# Mutating a minibinder against a Branchiostoma N-acetyltransferase domain-containing protein

The target is an N-acetyltransferase domain-containing protein from Branchiostoma.

Target sequence: MQASNVPQLIIREVERNNRNRRTFVQVSRDTCGENFSPGEDNRIFFGYQHTHPHEQPHTKQPIAVASVLPALPEDTHPSSNFRSRHYHMLTFLFVKRDFQQMGYGRHMTEHVQRVMTSSLPRPIRVQSAAKAVHFFEKLGYTAVGEPIECVCAGTFLFRTLQNMEKQVSS

Starting binder: MVTVRARGREVPIDENLDRDILEEIIQQLDRFYGDDPDVKRIKELYIESPKSDEARREMIRILRRFLERR

A model of the two together, with the target as the first chain:
């Protein structure tokens, strides 16, 4: 039975090194069966389940991971052009299967959103799988344009992708 | 023929591909396979493609090949 306590993640931004990429891939594989890893300019966040008070939060494995391609300050005009980095792009969000539906995805997303918009107040975009559109809508994201087929055709989880955007809160 | 599904229909991957659809495809490839040399090459050729028909043709050729492998 899931505990009734408020779920807590200890969220850390981590370096993009080989060890952390391998850990990211393990969570990706657990979640969707694919070996996804964030690209070069992505910032990476690991979420750890908080355990016993005297068992420190430095568990060896995160239960959730996220990656963000940051907006660039010099790209001041909104543009749909992929060469333009006006928006922050949440590129991956994975929560291990056994920990899904417990609010961890929301916690991770809200944390990353706060960090990114604090450093540069630009909207955040995500290319959402169809089954996750409702999740992002509840977090204040709205659809932008029509869905397009996921060209990464090696995964059944992402048949279509819906661009969604959340504005910076004033 | 290599196609993608967009806007409720199958769209062929050729030199007549709508620019907005092409940009979406490239963004997705960059998200999922940004370290792949073919994807990096596609991005470079896309930048050159407005002023070079040769660059556009080569970009589409590489894109079709990449998607056929998937």
């Amino acid at each position: 039975m899931q505990a009734s306590n408020v779920p807590q993640l200890i969220i850390r931004e981590v370096e993009r090194n080989n060890r952390n990429r391998r850990t990211f891939v393990q969570v990706s594989r657990d979640t969707c069966g694919e070996n996804f890893s964030p690209g070069e300019d992505n910032r990476i966040f690991f979420g750890y389940q908080h355990t016993h008070p005297h068992e420190q939060p430095h568990t060896k494995q995160p239960i959730a991971v996220a990656s963000v391609l940051p907006a660039l300050p010099e790209d001041t005009h909104p543009s749909s052009n992929f060469r333009s980095r006006h928006y922050h792009m949440l590129t991956f969000l994975f929560v291990k299967r056994d920990f899904q539906q417990m609010g961890y995805g929301r916690h991770m997303t809200e944390h990353v959103q706060r960090v990114m918009t604090s450093s540069l107040p630009r909207p955040i975009r995500v290319q959402s799988a169809a089954k996750a559109v409702h999740f992002f809508e509840k977090l204040g994201y709205t659809a932008v344009g029509e869905p397009i087929e996921c060209v990464c055709a090696g995964t059944f989880l992402f048949r279509t992708l819906q661009n969604m955007e959340k504005q910076v809160s004033s | 023929m290599v196609t993608v599904r967009a806007r409720g229909r199958e769209v062929p991957i050729d030199e007549n591909l709508d620019r907005d659809i092409l940009e979406e495809i490239i963004q997705q490839l960059d998200r999922f396979y940004g370290d792949d040399p073919d994807v990096k090459r596609i991005k470079e050729l896309y930048i050159e493609s407005p002023k070079s028909d040769e660059a556009r043709r080569e970009m589409i050729r590489i894109l079709r090949r990449f998607l056929e492998r998937r």

All structures and binding outcomes here are computed predictions, with no affinity measurements behind them.

## 1. Arg5Gln + Glu23Lys + Glu24Gln

This combination is predicted to be harmless, ranking about level with the start, which is retained. In the binder's first strand, Gln5 preserves the hydrogen bonds to target Glu149, which use its backbone. In the first helix, position 23 moves from target Asn81 to Ser80 and Phe82, while Gln24 keeps a hydrogen bond to target Asn163 but loses one to Gln127.

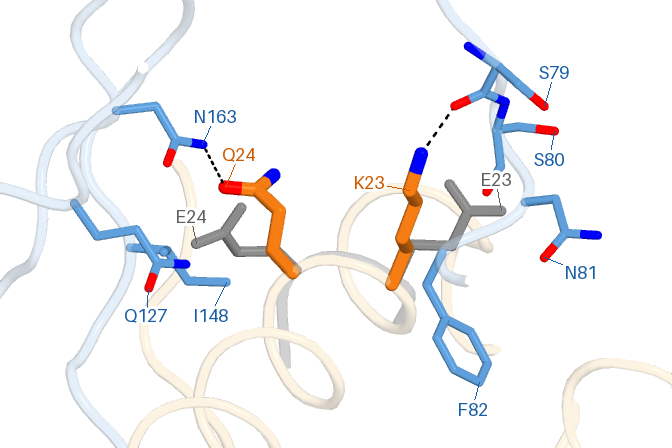
Glu24Gln and Glu23Lys (old side chains gray, new orange) with target Ser80, Phe82, Gln127 and Asn163 (blue). Here and below, any dashes link polar atoms that lie close in one sampled model; the description keeps to bonds found in a majority of the models.

## 2. Glu24Gly + Arg31Ile + Tyr33Glu

These mutations are predicted to be harmful. No reliable binding mode emerges. Binder Glu24 had hydrogen-bonded to target Gln127 and Asn163, Arg31 to the backbone of target Thr91 and Gln127, and Tyr33 had rested against target Cys152. Glycine and isoleucine cannot supply those side-chain bonds, a plausible cause.

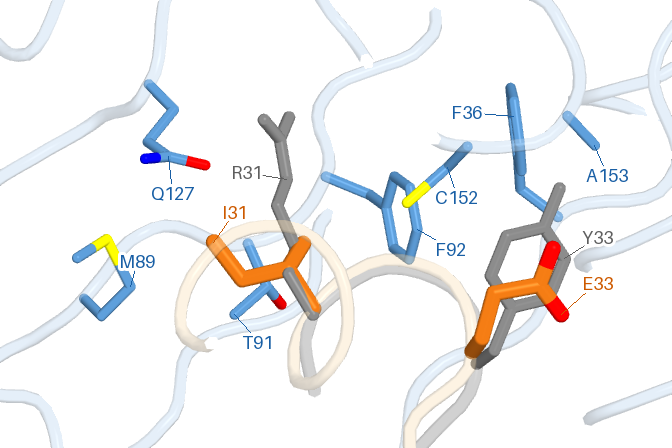
Arg31Ile and Tyr33Glu with target Thr91, Gln127 and Cys152.

## 3. Arg7Gly + Glu23Lys + Tyr33Val

Together these are predicted to be very helpful, giving a new best design so far. Binder Arg7 only grazed target Pro147, whereas Gly7 forms a backbone-to-backbone hydrogen bond with it, perhaps because glycine lets the loop bend closer. Lys23 trades packing on target Asn81 for faint contacts nearby, and Val33 gives up target Cys152. Binder Arg70 gains a salt bridge to target Glu149. No single mutation can be credited.

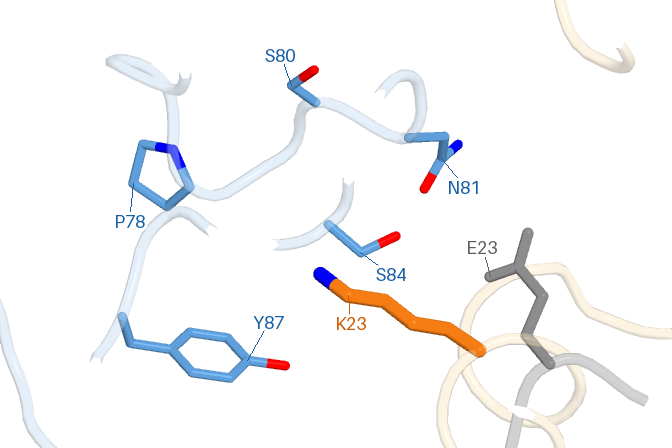
Glu23Lys with target Ser80, Asn81, Ser84 and Tyr87.

## 4. Tyr46Ser

Tyr46Ser is predicted to be harmless but brings no gain, so design 3 stays. In the binder's second helix, tyrosine only brushed target Asn81 and Phe82, and serine sits against Phe82. The large ring appears dispensable.

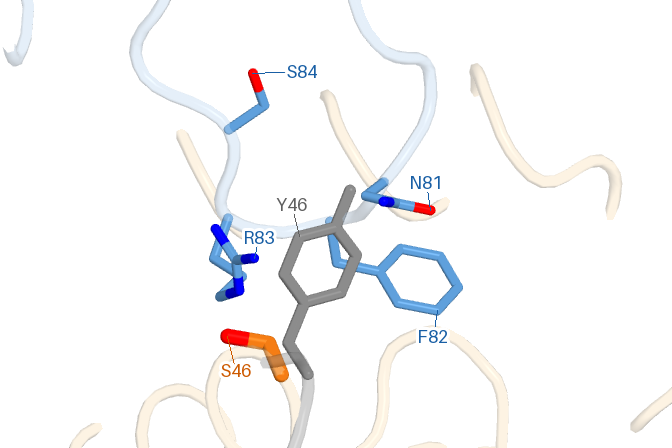
Tyr46Ser with target Asn81, Phe82 and Arg83.

## 5. Glu24Gln

On its own, Glu24Gln is predicted to be helpful, and it is carried forward. The binder residue keeps its backbone hydrogen bond to target Gln127 and its packing on Ile148 and Asn163, but loses the hydrogen bond to Asn163. These contacts do not explain the gain. Removing a negative charge near target Glu146 may contribute.

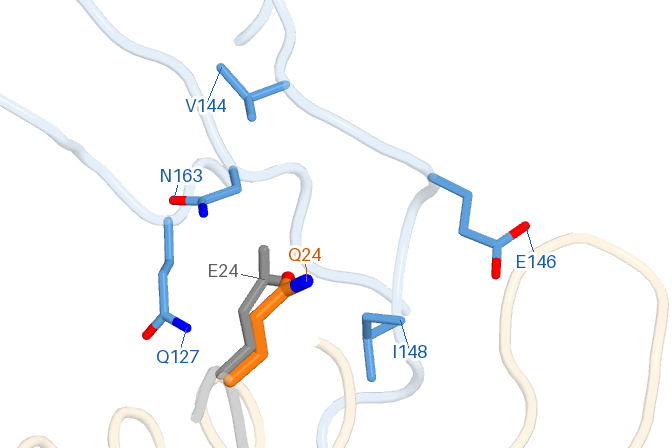
Glu24Gln with target Gln127, Glu146, Ile148 and Asn163.

## 6. Gln28Asn

Shortening this first-helix side chain is predicted to be very harmful. Binder Gln28 hydrogen-bonded to the backbone of target Glu149 and Val151. Asn28 only packs against target Phe158 and Leu161, and the binder shifts position. One methylene shorter, the amide probably cannot reach its partners.

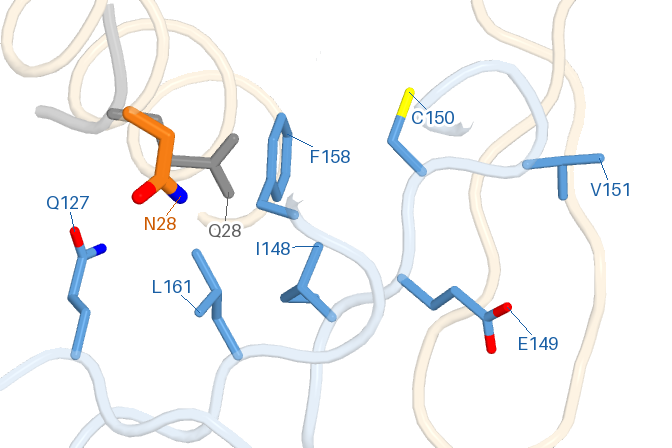
Gln28Asn with target Glu149, Val151, Phe158 and Leu161.

## 7. Gly7Arg + Gln24Lys + Arg31Tyr

The predicted effect is very harmful. The complex cannot be modelled with confidence. The mutations disturb binder Gly7's bond to target Pro147, Gln24's packing on target Ile148 and Asn163, and Arg31's bonds to the target backbone. A rigid tyrosine is unlikely to imitate arginine, although any of the three could be responsible.

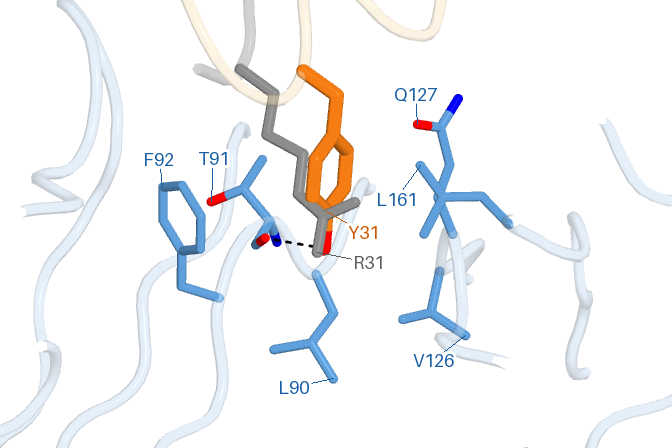
Arg31Tyr with target Thr91, Phe92 and Gln127.

## 8. Phe32Gly + Tyr46Ser + Leu67Phe

This set, too, is predicted to be very harmful. Binder Phe32, just past the first helix, nestled among target Phe36, Phe92, Cys152 and Leu161, while glycine hardly reaches Phe36. Ser46 still contacts target Phe82, and Phe67 keeps target Val151 and adds Cys152. Since Tyr46Ser was tolerated earlier, the vacated hydrophobic patch is the likeliest cause, though Leu67Phe is not excluded.

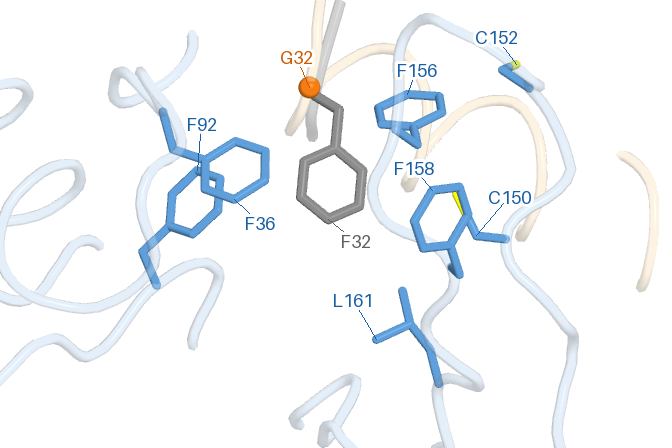
Phe32Gly with target Phe36, Phe92, Cys152 and Leu161.

## 9. Arg19Lys + Gln28His + Arg31Lys

These three are predicted to be very harmful. No dependable placement is found. Binder Arg19 had lain against target Phe82, while Gln28 and Arg31 both bonded to the target backbone. Histidine and lysine can donate hydrogen bonds, but perhaps not with the required geometry.

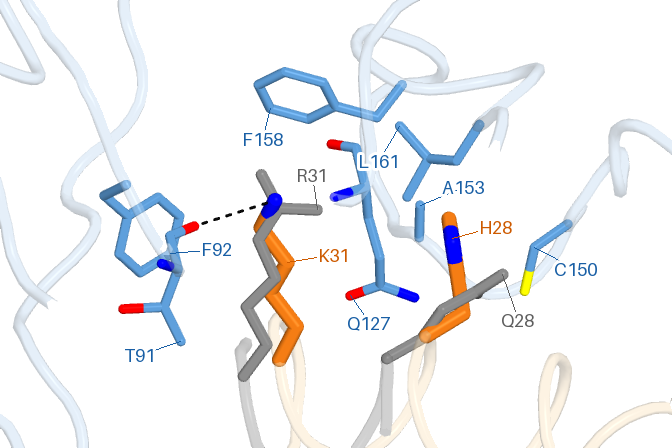
Gln28His and Arg31Lys with target Thr91, Phe92, Gln127 and Leu161.

## 10. Arg31Lys

Arg31Lys alone is predicted to be very harmful. Lysine retains the charge, the hydrogen bonds to the backbone of target Thr91 and Gln127, and the contact with Phe92, but stops packing on Thr91. Elsewhere, binder Arg9 loses its salt bridge to target Glu146, and Gln24 its bond to target Gln127. Arginine's broad, flat guanidinium group may seat the helix in a way that charge alone cannot.

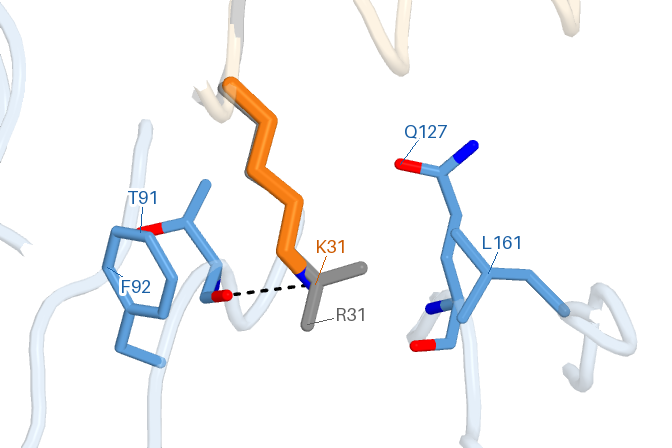
Arg31Lys with target Thr91, Phe92 and Gln127.

## 11. Asp30Asn + Phe32Asp + Tyr46Phe

The combination is predicted to be very harmful. It yields no trustworthy complex. Binder Asp30 made only slight contact with target Leu69, and Tyr46 leaned on target Phe82. Aspartate at 32 would bring a charge into the hydrophobic patch around target Phe36 and Phe92, a likely but unisolated penalty.

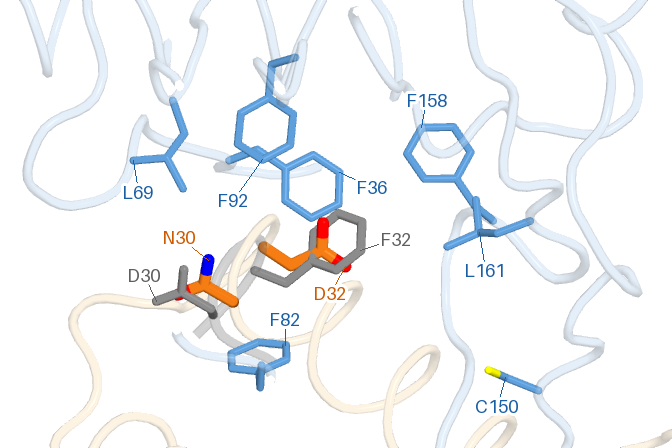
Phe32Asp and Asp30Asn with target Phe36, Leu69, Phe92 and Leu161.

## 12. Gln27Met + Gln28Arg + Arg70His

Prediction marks this design as very harmful. Its binding mode is unresolved. Methionine cannot reproduce binder Gln27's hydrogen bond to target Tyr87, and histidine is a poor substitute in Arg70's salt bridge to target Glu149. Arginine may also be too long for the site where Gln28 met the target backbone.

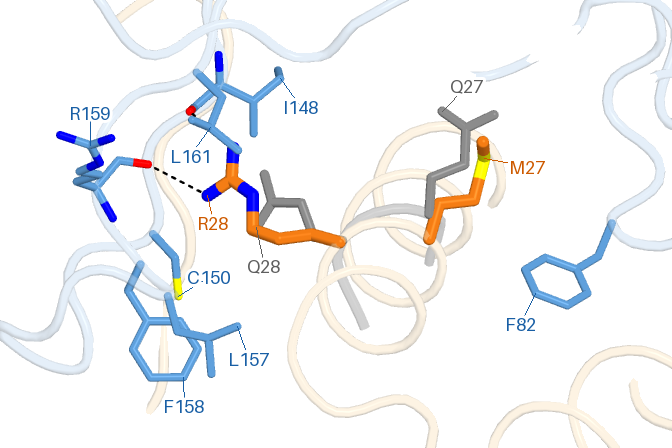
Gln28Arg and Gln27Met with target Phe82, Ile148, Phe158 and Leu161.

## 13. Tyr46Leu + Ile47Tyr + Arg70His

Taken together, these are predicted to be very harmful. Binder Leu46 maintains contact with target Phe82, and Tyr47 just reaches target Arg83, where isoleucine had no stable partner. At the binder's C-terminus, His70 loses the salt bridge to target Glu149 and the packing on Val151. Binder Gln28 also loses its bond to that glutamate's backbone, suggesting a looser hold on this loop.

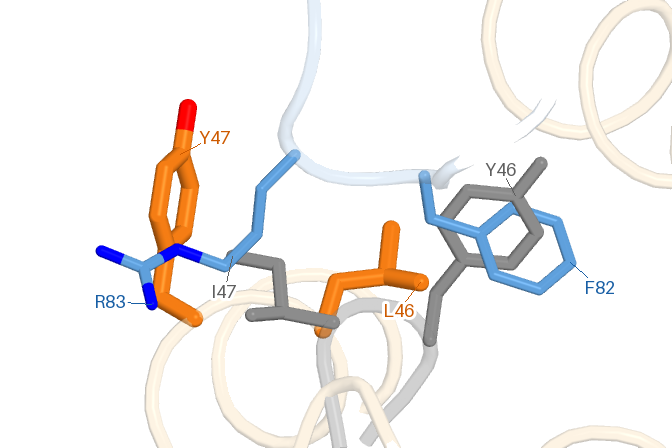
Tyr46Leu and Ile47Tyr with target Phe82 and Arg83.

## 14. Tyr46Phe

Removing just the hydroxyl is predicted to be very harmful. Both rings pack against target Phe82, so the local contacts do not explain the result. Farther away, binder Val4 and Arg5 lose contacts with target Glu149, and Arg9 loses target Glu146. The tolerance of serine hints that a hydroxyl matters more than a ring at 46.

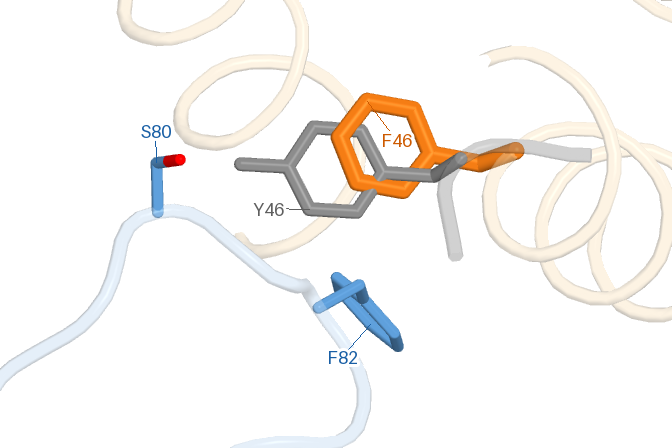
Tyr46Phe with target Ser80 and Phe82.

## 15. Arg9Tyr + Arg31Leu + Arg70Gly

Replacing these arginines is predicted to be very harmful. The binder finds no convincing position. Arg9 and Arg70 had paired with target Glu146 and Glu149, and Arg31 with the target backbone. None of the replacements is charged, and leucine's side chain cannot hydrogen-bond.

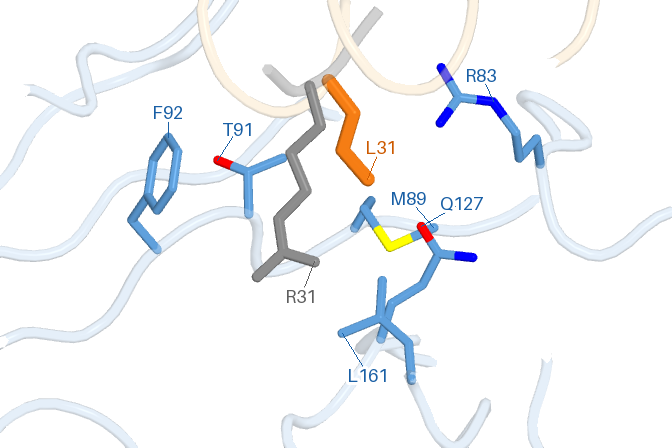
Arg31Leu with target Thr91, Phe92 and Gln127.

## 16. Arg5Gln + Ala6Val + Tyr46Ser

This trio is predicted to be helpful, and it replaces design 5 as the best design so far. Binder Gln5 preserves the backbone bonds to target Glu149. Val6 packs on target Ile148, which alanine scarcely reached, and Ser46 exchanges packing on target Phe82 for a hydrogen bond to Arg83. The added hydrophobic contact is a plausible contributor, but Ala6Val is never tested alone.

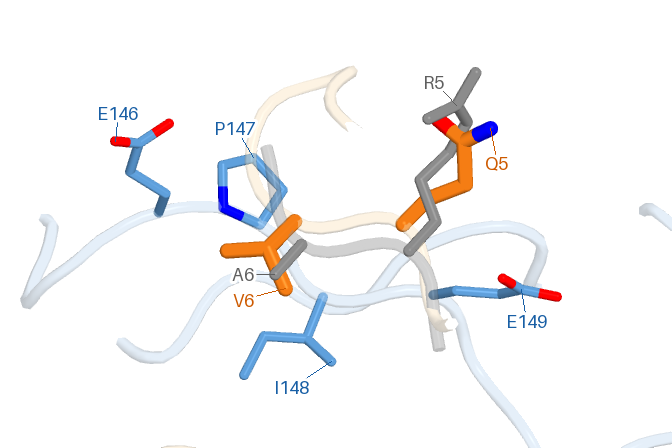
Arg5Gln and Ala6Val with target Pro147, Ile148 and Glu149.

## 17. Leu29Pro + Ile47Phe + Pro50Lys

These mutations are predicted to be very harmful, and design 16 stays. No credible complex results. Binder Leu29 had packed on target Val151, and proline may distort its helix. Binder Ile47 and Pro50 had both touched target Arg83, with Pro50 also bonding backbone-to-backbone with Phe82. Lysine there could be repelled by that arginine.

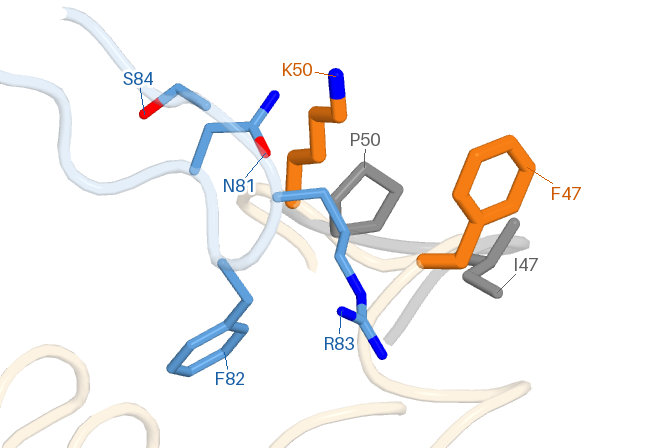
Pro50Lys and Ile47Phe, laid onto the earlier design's pose, with target Asn81, Phe82 and Arg83.

## The best design and what the predictions favor

Design 16 is the best overall, with a confidently modelled interface and far better predicted binding than the start. It carries Arg5Gln + Ala6Val + Arg7Gly + Glu23Lys + Glu24Gln + Tyr33Val + Tyr46Ser.

Final binder: MVTVQVGGREVPIDENLDRDILKQIIQQLDRFVGDDPDVKRIKELSIESPKSDEARREMIRILRRFLERR

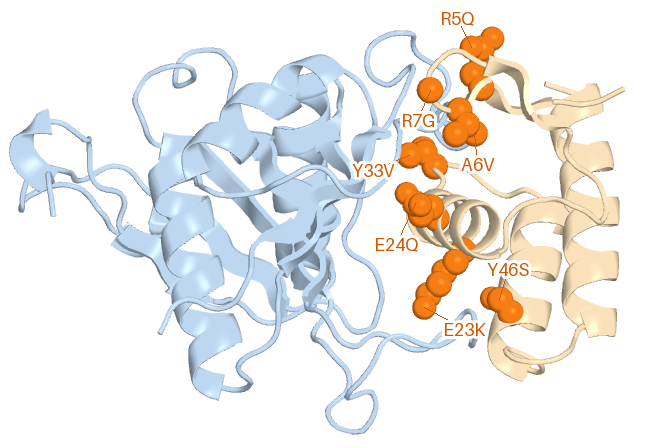
The final complex, with the target pale blue, the binder pale orange and side chains that differ from the start as orange spheres.

The predictions most clearly favor two residues in the binder's first helix: Gln28, reaching the backbone of target Glu149 and Val151, and Arg31, lying against target Thr91, Phe92 and Gln127. Even conservative replacements fare badly at both. Neutral glutamine is preferred to glutamate at binder position 24.

With support only from combined mutations, they also favor backbone pairing of binder residues 5 and 7 with target Glu149 and Pro147, Val6 against target Ile148, Arg9 opposite target Glu146, and a large hydrophobic residue at 32 near target Cys152. Around target Phe82 and Arg83, the best model uses binder Pro50 and a hydroxyl at 46.

The predictions argue against shortening Gln28, replacing Arg31, or placing phenylalanine at 46. More tentatively, they disfavor glycine or aspartate at 32, losing Arg70, and proline within the first helix.